Interviewer: A helical tryptophan sits beside hydrophobic strand and loop residues at this site on a nuclear transport factor 2 family protein from Actinomycetota. The binder is a nanobody, and each chain is numbered sequentially.

The target: MTQTTTPIVRPDPAGRRSAGRELLETLAARDFDRVLDCLETDATMRALLPSGPAEFHGAIQIVENLRTWFGCAHEFEVLNGTFDEVGGRPHVTWRFRLHPTPWGDDAWHVIEQQAYLHDGERIASIDLLCSGFQPDGLS

The starting nanobody: QVQLQESGGGLVQAGGSLRLSCAASGSSFPFPLMGWYRQAPGKQREFVAISVDDRTYYAGSVKGRFTISRDNAKNTVYLQMNSLEPEDTAVYYCNVARGFSYYWGQGTQVTVSA

Backbone model:
Amino acid sequence: MTQTTTPIVRPDPAGRRSAGRELLETLAARDFDRVLDCLETDATMRALLPSGPAEFHGAIQIVENLRTWFGCAHEFEVLNGTFDEVGGRPHVTWRFRLHPTPWGDDAWHVIEQQAYLHDGERIASIDLLCSGFQPDGLS
Amino acid sequence: QVQLQESGGGLVQAGGSLRLSCAASGSSFPFPLMGWYRQAPGKQREFVAISVDDRTYYAGSVKGRFTISRDNAKNTVYLQMNSLEPEDTAVYYCNVARGFSYYWGQGTQVTVSA
Repeated sequence: MTQTTTPIVRPDPAGRRSAGRELLETLAARDFDRVLDCLETDATMRALLPSGPAEFHGAIQIVENLRTWFGCAHEFEVLNGTFDEVGGRPHVTWRFRLHPTPWGDDAWHVIEQQAYLHDGERIASIDLLCSGFQPDGLS
Repeated sequence: QVQLQESGGGLVQAGGSLRLSCAASGSSFPFPLMGWYRQAPGKQREFVAISVDDRTYYAGSVKGRFTISRDNAKNTVYLQMNSLEPEDTAVYYCNVARGFSYYWGQGTQVTVSA
């Protein structure tokens, strides 16, 4: 497992379309209109969140929740992002540092999420693991 | 703690209208995300309409016929459903969210007869 302090752009020289790589890139840019374009209209997400399991139905619900998690931050840094495969499933990770949190805590927080995908041309489903927002002790 | 009270469902003939309401209690802090979803028997829950701050979104199947609105002072979200079709028959669920906290209503039945 490799950790870096800068965003990594990893081109796909095989020419394979990768909705998962597009998701990573557009989410890291907080370009939520393009995040929406990565998802099938009826995509689903099952997430393990700090508050417990949650289900999201449809691309709009998925994207608007991502927007509420990351879109309100005044300062936003991409610490890491990876795209690979685990057991034949596309697997995407991202780690962000931001403030304030969605509930208004102004201290810097770090959050990592890992997404396991089913996709064709677009993403049909996401299984998401979420660290929650963890205070960054260097504030 | 947070409780959602849905109302306004019922039986209506095709072409008719219904107005759903969902009031959230137990929180003094407004929910930035409020929405309506529906589930027909044997089908997955699907998005109908979402209000996020000053933005609104609709499923293609209801756009132009349904209108979501909210009253933040009452912590309440509404769904005005016009030109109802039998395909709109479903249990309609209210959803509100803030951060990682998500709350669902118990659902209200809407039945549209031919």

How do we judge a replacement?

Designer: Each mutant is compared with the parent, the best design so far. All structures and effects on binding are computed, not measured.

Interviewer: Binder Ser101, in CDR3, only grazes target Ser51. True or false: Ser101Asp is predicted to favor binding.

Designer: True, by a large margin, and this mutant becomes the parent. Asp101 hydrogen-bonds to target Trp103, whose ring NH suits a carboxylate, probably anchoring CDR3. Binder Arg55 also gains a salt bridge to target Glu64, which may contribute.

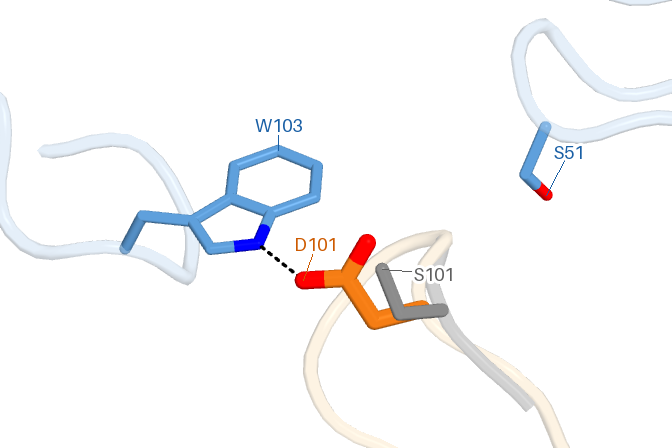
Ser101Asp with target Ser51 and Trp103; close-ups show the old side chain gray, the new orange and target residues blue. Throughout, dashed lines are the polar contacts of just the one model drawn; a bond that most other predictions lack is treated as absent in the text.

Interviewer: Besides pairing with Glu64, that CDR2 arginine rests against the target's like-charged Arg67. How does Arg55Asp look for binding?

Designer: Poor: predicted binding deteriorates sharply. Asp55 finds no lasting partner. Losing the salt bridge and bringing negative charge near Glu64 likely outweigh any relief from Arg67.

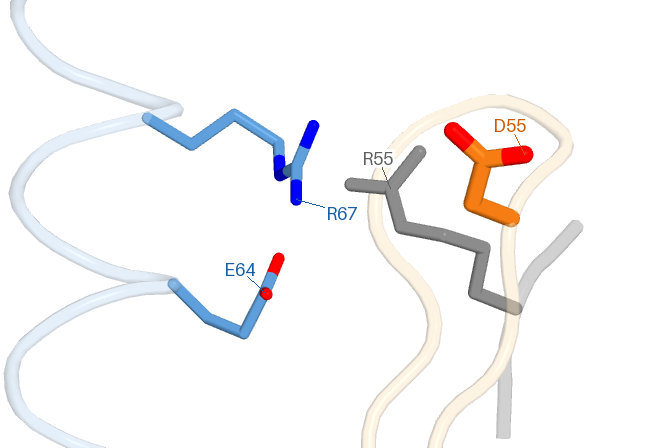
Arg55Asp with target Glu64 and Arg67.

Interviewer: Binder Ala97, in CDR3, just brushes target Asn65. Is the Ala97Phe mutant expected to bind less well than the parent?

Designer: Yes, far less well. The ring reaches target Phe56 and Asn65, but binder Tyr102 loses target Phe56 and Gln61, and binder Phe100 loses target Ile111. The added bulk seems to displace its neighbors.

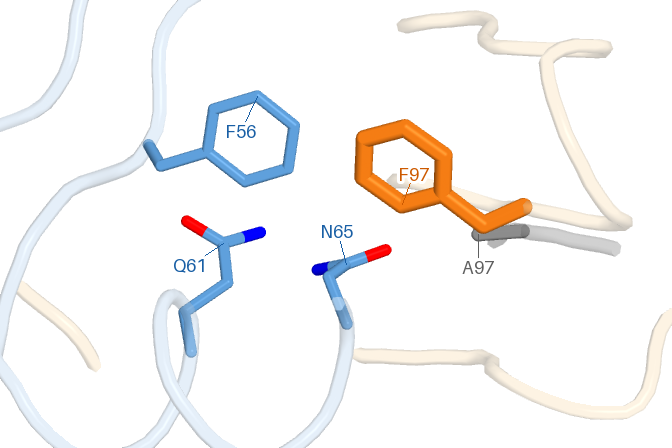
Ala97Phe with target Phe56, Gln61 and Asn65.

Interviewer: The backbone of CDR3's Gly99 hydrogen-bonds to the target's helical tryptophan, Trp69. My colleague expects Gly99Glu to weaken binding. Do you agree?

Designer: Yes, predicted binding is much weaker. The backbone bond survives and Glu99 touches target Trp103, but binder Arg98, Phe100 and Asp101 lose contacts with that ring. A side chain here apparently disturbs how the loop sits.

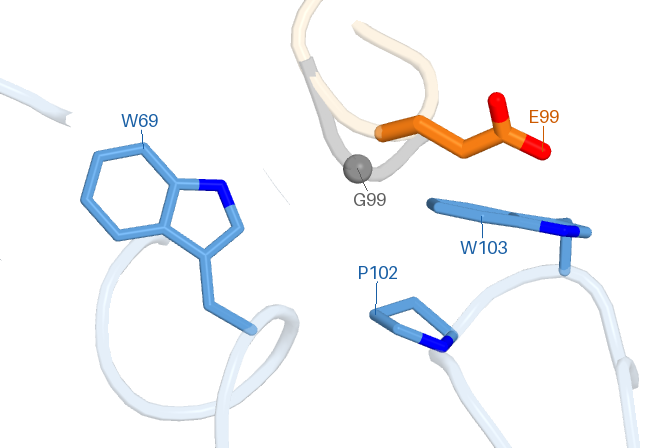
Gly99Glu with target Trp69, Pro102 and Trp103.

Interviewer: Binder Leu33, in CDR1, lies against target Glu64 and Asn65. Predict which way Leu33Tyr shifts affinity.

Designer: Neither way; affinity is likely about unchanged, so the parent stays. Tyr33 keeps only Asn65. Binder Tyr102 gains contacts while binder Arg45, Phe47 and Asn95 lose some, and these changes may cancel.

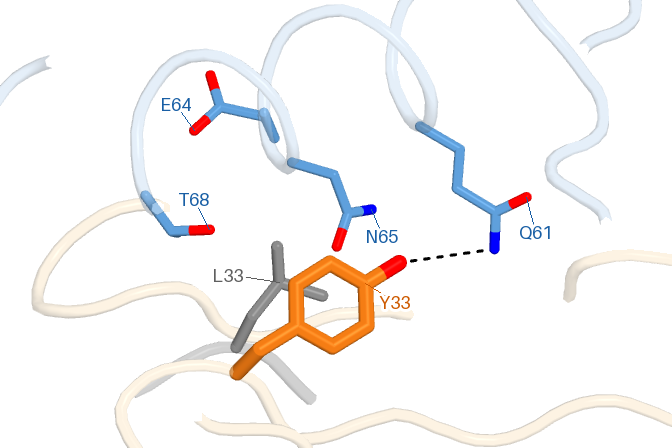
Leu33Tyr with target Gln61, Glu64, Asn65 and Thr68.

Interviewer: Back to binder Gly99 and its backbone bond to target Trp69. Is Gly99Ser deleterious to binding?

Designer: Yes, the model says so, though less severely than glutamate. Ser99 keeps the bond and touches target Pro102, yet the same contacts with target Trp103 disappear. The loop may need glycine's tiny size or backbone freedom.

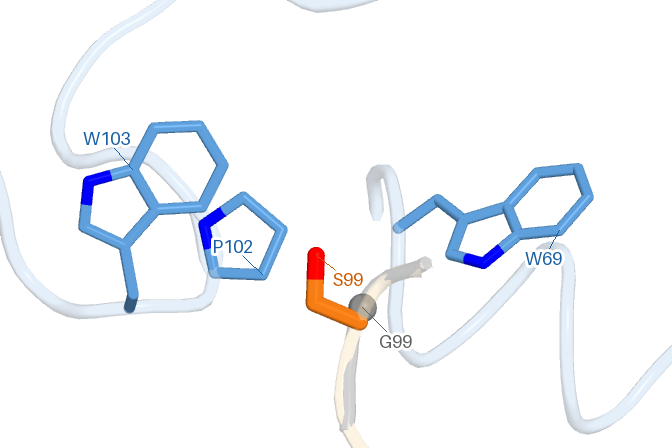
Gly99Ser with target Trp69, Pro102 and Trp103.

Interviewer: Binder Ile50, in CDR2, sits against target Ile60 and Gln61. True or false: Ile50Pro should favor binding.

Designer: False; it is predicted to disfavor binding heavily. The model cannot place this mutant reliably, so there are no contacts to interpret. Proline lacks a backbone NH and could distort the strand here.

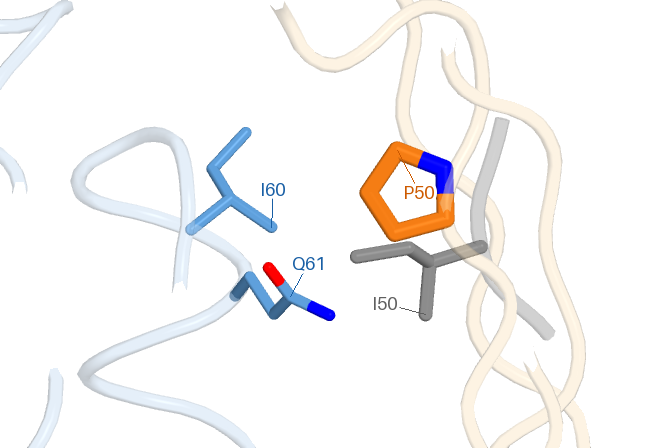
Ile50Pro with target Ile60 and Gln61.

Interviewer: Binder Arg98, in CDR3, leans on target Trp103 and hydrogen-bonds to it through the backbone. How does Arg98Gly look?

Designer: Poor, with a steep fall in predicted binding. Gly98 holds no steady contact, and binder Asp101 loses its bond to Trp103. Arginine's long, cationic side chain suits an aromatic face and probably steadies the loop too.

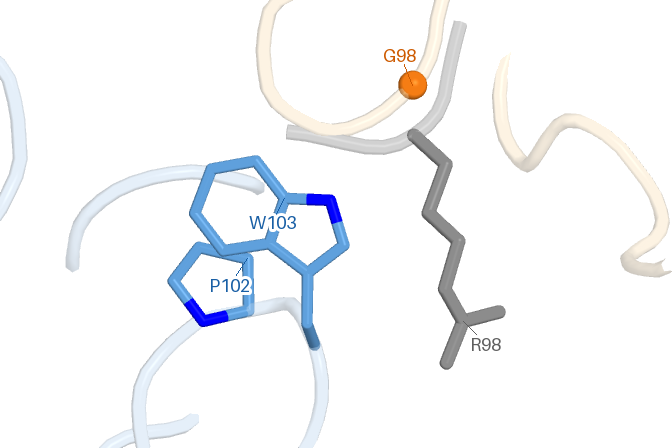
Arg98Gly with target Pro102 and Trp103.

Interviewer: Return to binder Ile50, beside target Ile60 and Gln61. Does the Ile50Leu mutant bind less well than the parent?

Designer: No, it is predicted to bind better and becomes the parent. Leu50 keeps Ile60 and trades Gln61 for target Glu64, while binder Leu33 gains target Thr68. Branching farther from the backbone may fit this helix better.

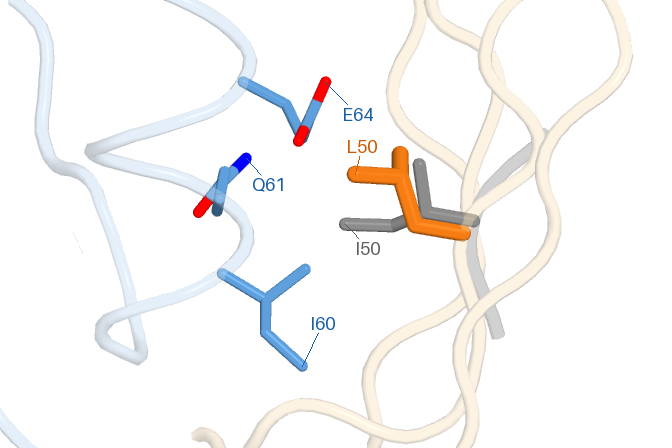
Ile50Leu with target Ile60, Gln61 and Glu64.

Interviewer: Binder Tyr102, in CDR3, now touches target Ala54 and Phe56, and hydrogen-bonds to Gln61 and the Glu55 backbone. My colleague thinks Tyr102Leu binds more poorly. Your opinion?

Designer: The model has it binding more strongly, so it becomes the parent. Leu102 keeps only Phe56, a good hydrophobic partner, and binder Trp104 takes over the bond to Glu55. A smaller side chain may let this region settle more comfortably.

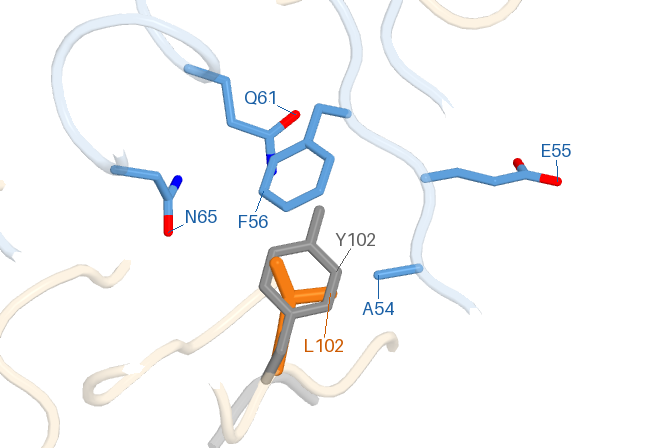
Tyr102Leu with target Ala54, Glu55, Phe56, Gln61 and Asn65.

Interviewer: Binder Phe100, in CDR3, nestles among target Leu49, Pro50, Trp69, Trp103, Ile111, Cys130, Gly132 and Phe133, with a backbone bond to Ser51. Which way does Phe100Ile move affinity?

Designer: Downward; affinity likely drops a long way. Ile100 retains just Pro50, Trp69, Cys130 and Phe133, and binder Arg98 and Asp101 lose target Trp103. Isoleucine seems too short to fill this hydrophobic pocket.

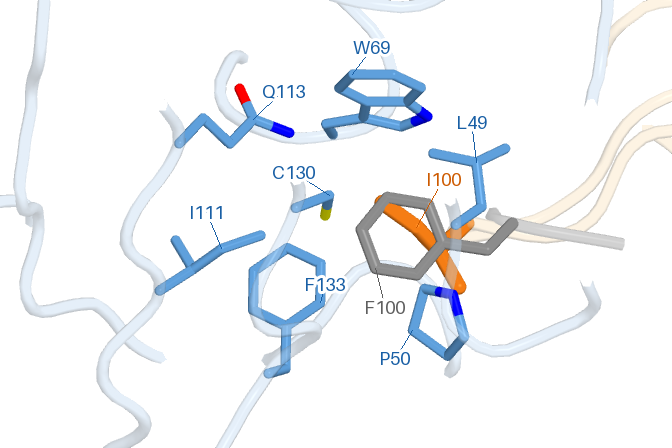
Phe100Ile with target Leu49, Pro50, Trp69, Ile111, Gln113, Cys130 and Phe133.

Interviewer: Binder Leu102 rests on target Phe56. Is Leu102His deleterious?

Designer: No, it is predicted to be about neutral, and leucine stays. His102 keeps Phe56, adds target Ala54 and bonds to the target's Glu55 backbone. Tyrosine made those contacts too, so moderate size may matter more than polarity.

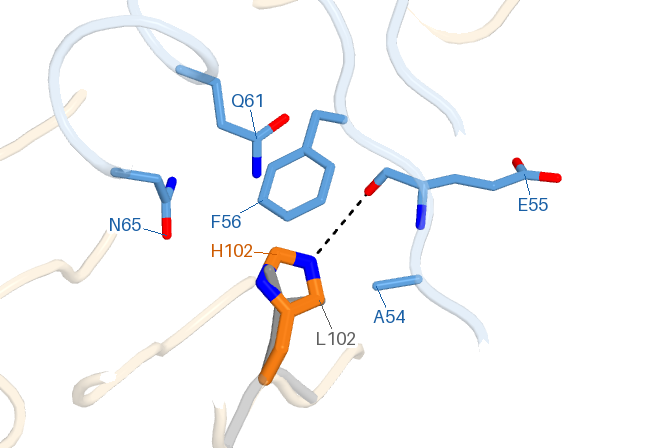
Leu102His with target Ala54, Glu55, Phe56, Gln61 and Asn65.

Interviewer: Binder Leu33 now touches target Glu64, Asn65 and Thr68. True or false: Leu33Phe is expected to favor binding.

Designer: False; predicted binding suffers greatly. Phe33 trades Thr68 for target Gln61. Tyrosine was tolerated, albeit in an earlier parent, so bulk alone is no explanation, and the contacts leave the drop unexplained.

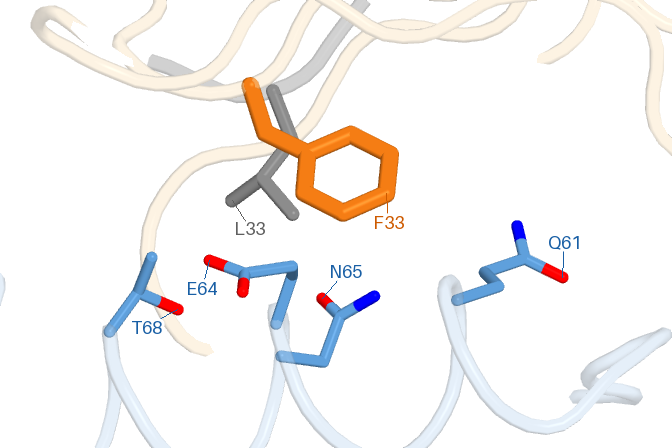
Leu33Phe with target Gln61, Glu64, Asn65 and Thr68.

Interviewer: Binder Tyr57, in CDR2, lies against target Ile60 and Glu64, hydrogen-bonding to the latter. How does Tyr57Asn look?

Designer: Unremarkable: predicted binding hardly changes, and the parent stays. Asn57 keeps only Ile60. The bond to Glu64 seems dispensable, perhaps because binder Arg55 already pairs with that carboxylate.

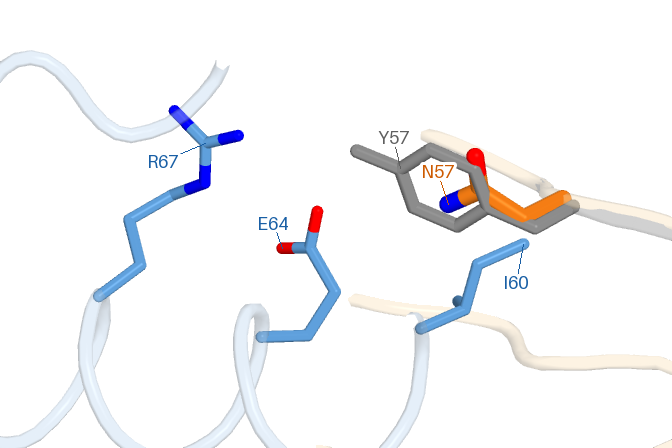
Tyr57Asn with target Ile60, Glu64 and Arg67.

Interviewer: Binder Arg98 still leans on target Trp103. Does the Arg98Val mutant bind less well?

Designer: Yes, less well in the model, though the loss is milder than glycine's was. Valine still touches Trp103, and binder Phe29 joins it there. Hydrophobic contact probably replaces only part of what arginine's reach and charge provide.

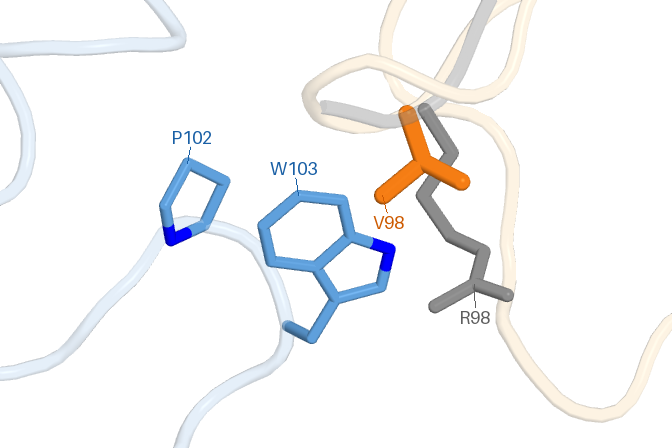
Arg98Val with target Pro102 and Trp103.

Interviewer: Which design comes out best overall?

Designer: Ile50Leu/Ser101Asp/Tyr102Leu, which is predicted to bind far better than the starting nanobody, with a confidently modelled interface.

Its sequence: QVQLQESGGGLVQAGGSLRLSCAASGSSFPFPLMGWYRQAPGKQREFVALSVDDRTYYAGSVKGRFTISRDNAKNTVYLQMNSLEPEDTAVYYCNVARGFDLYWGQGTQVTVSA

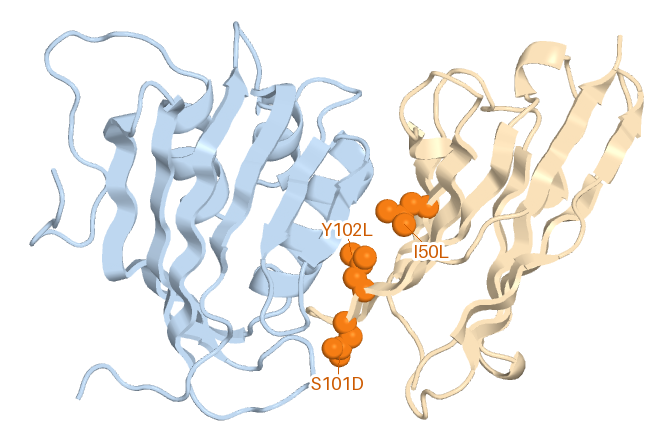
The final complex, with the target pale blue, the binder pale orange and side chains that differ from the start as orange spheres.

Interviewer: So what does this target want from a binder?

Designer: The predictions favor a CDR3 that fills the pocket beside target Trp69 and holds target Trp103. That means an aromatic ring at binder position 100, glycine at 99, and Arg98 and Asp101 engaging Trp103. Position 97 does better small, and 102 suits a medium side chain, leucine or histidine, against target Phe56.

Along the target helix, they favor leucine at binder positions 33 and 50 and a positive charge at 55 for target Glu64, while 57 tolerates asparagine. They argue against proline at 50, aspartate at 55, phenylalanine at 33 or 97, shortening 98 or 100, and adding a side chain at 99. A new contact is no sure gain, especially when neighboring residues lose theirs.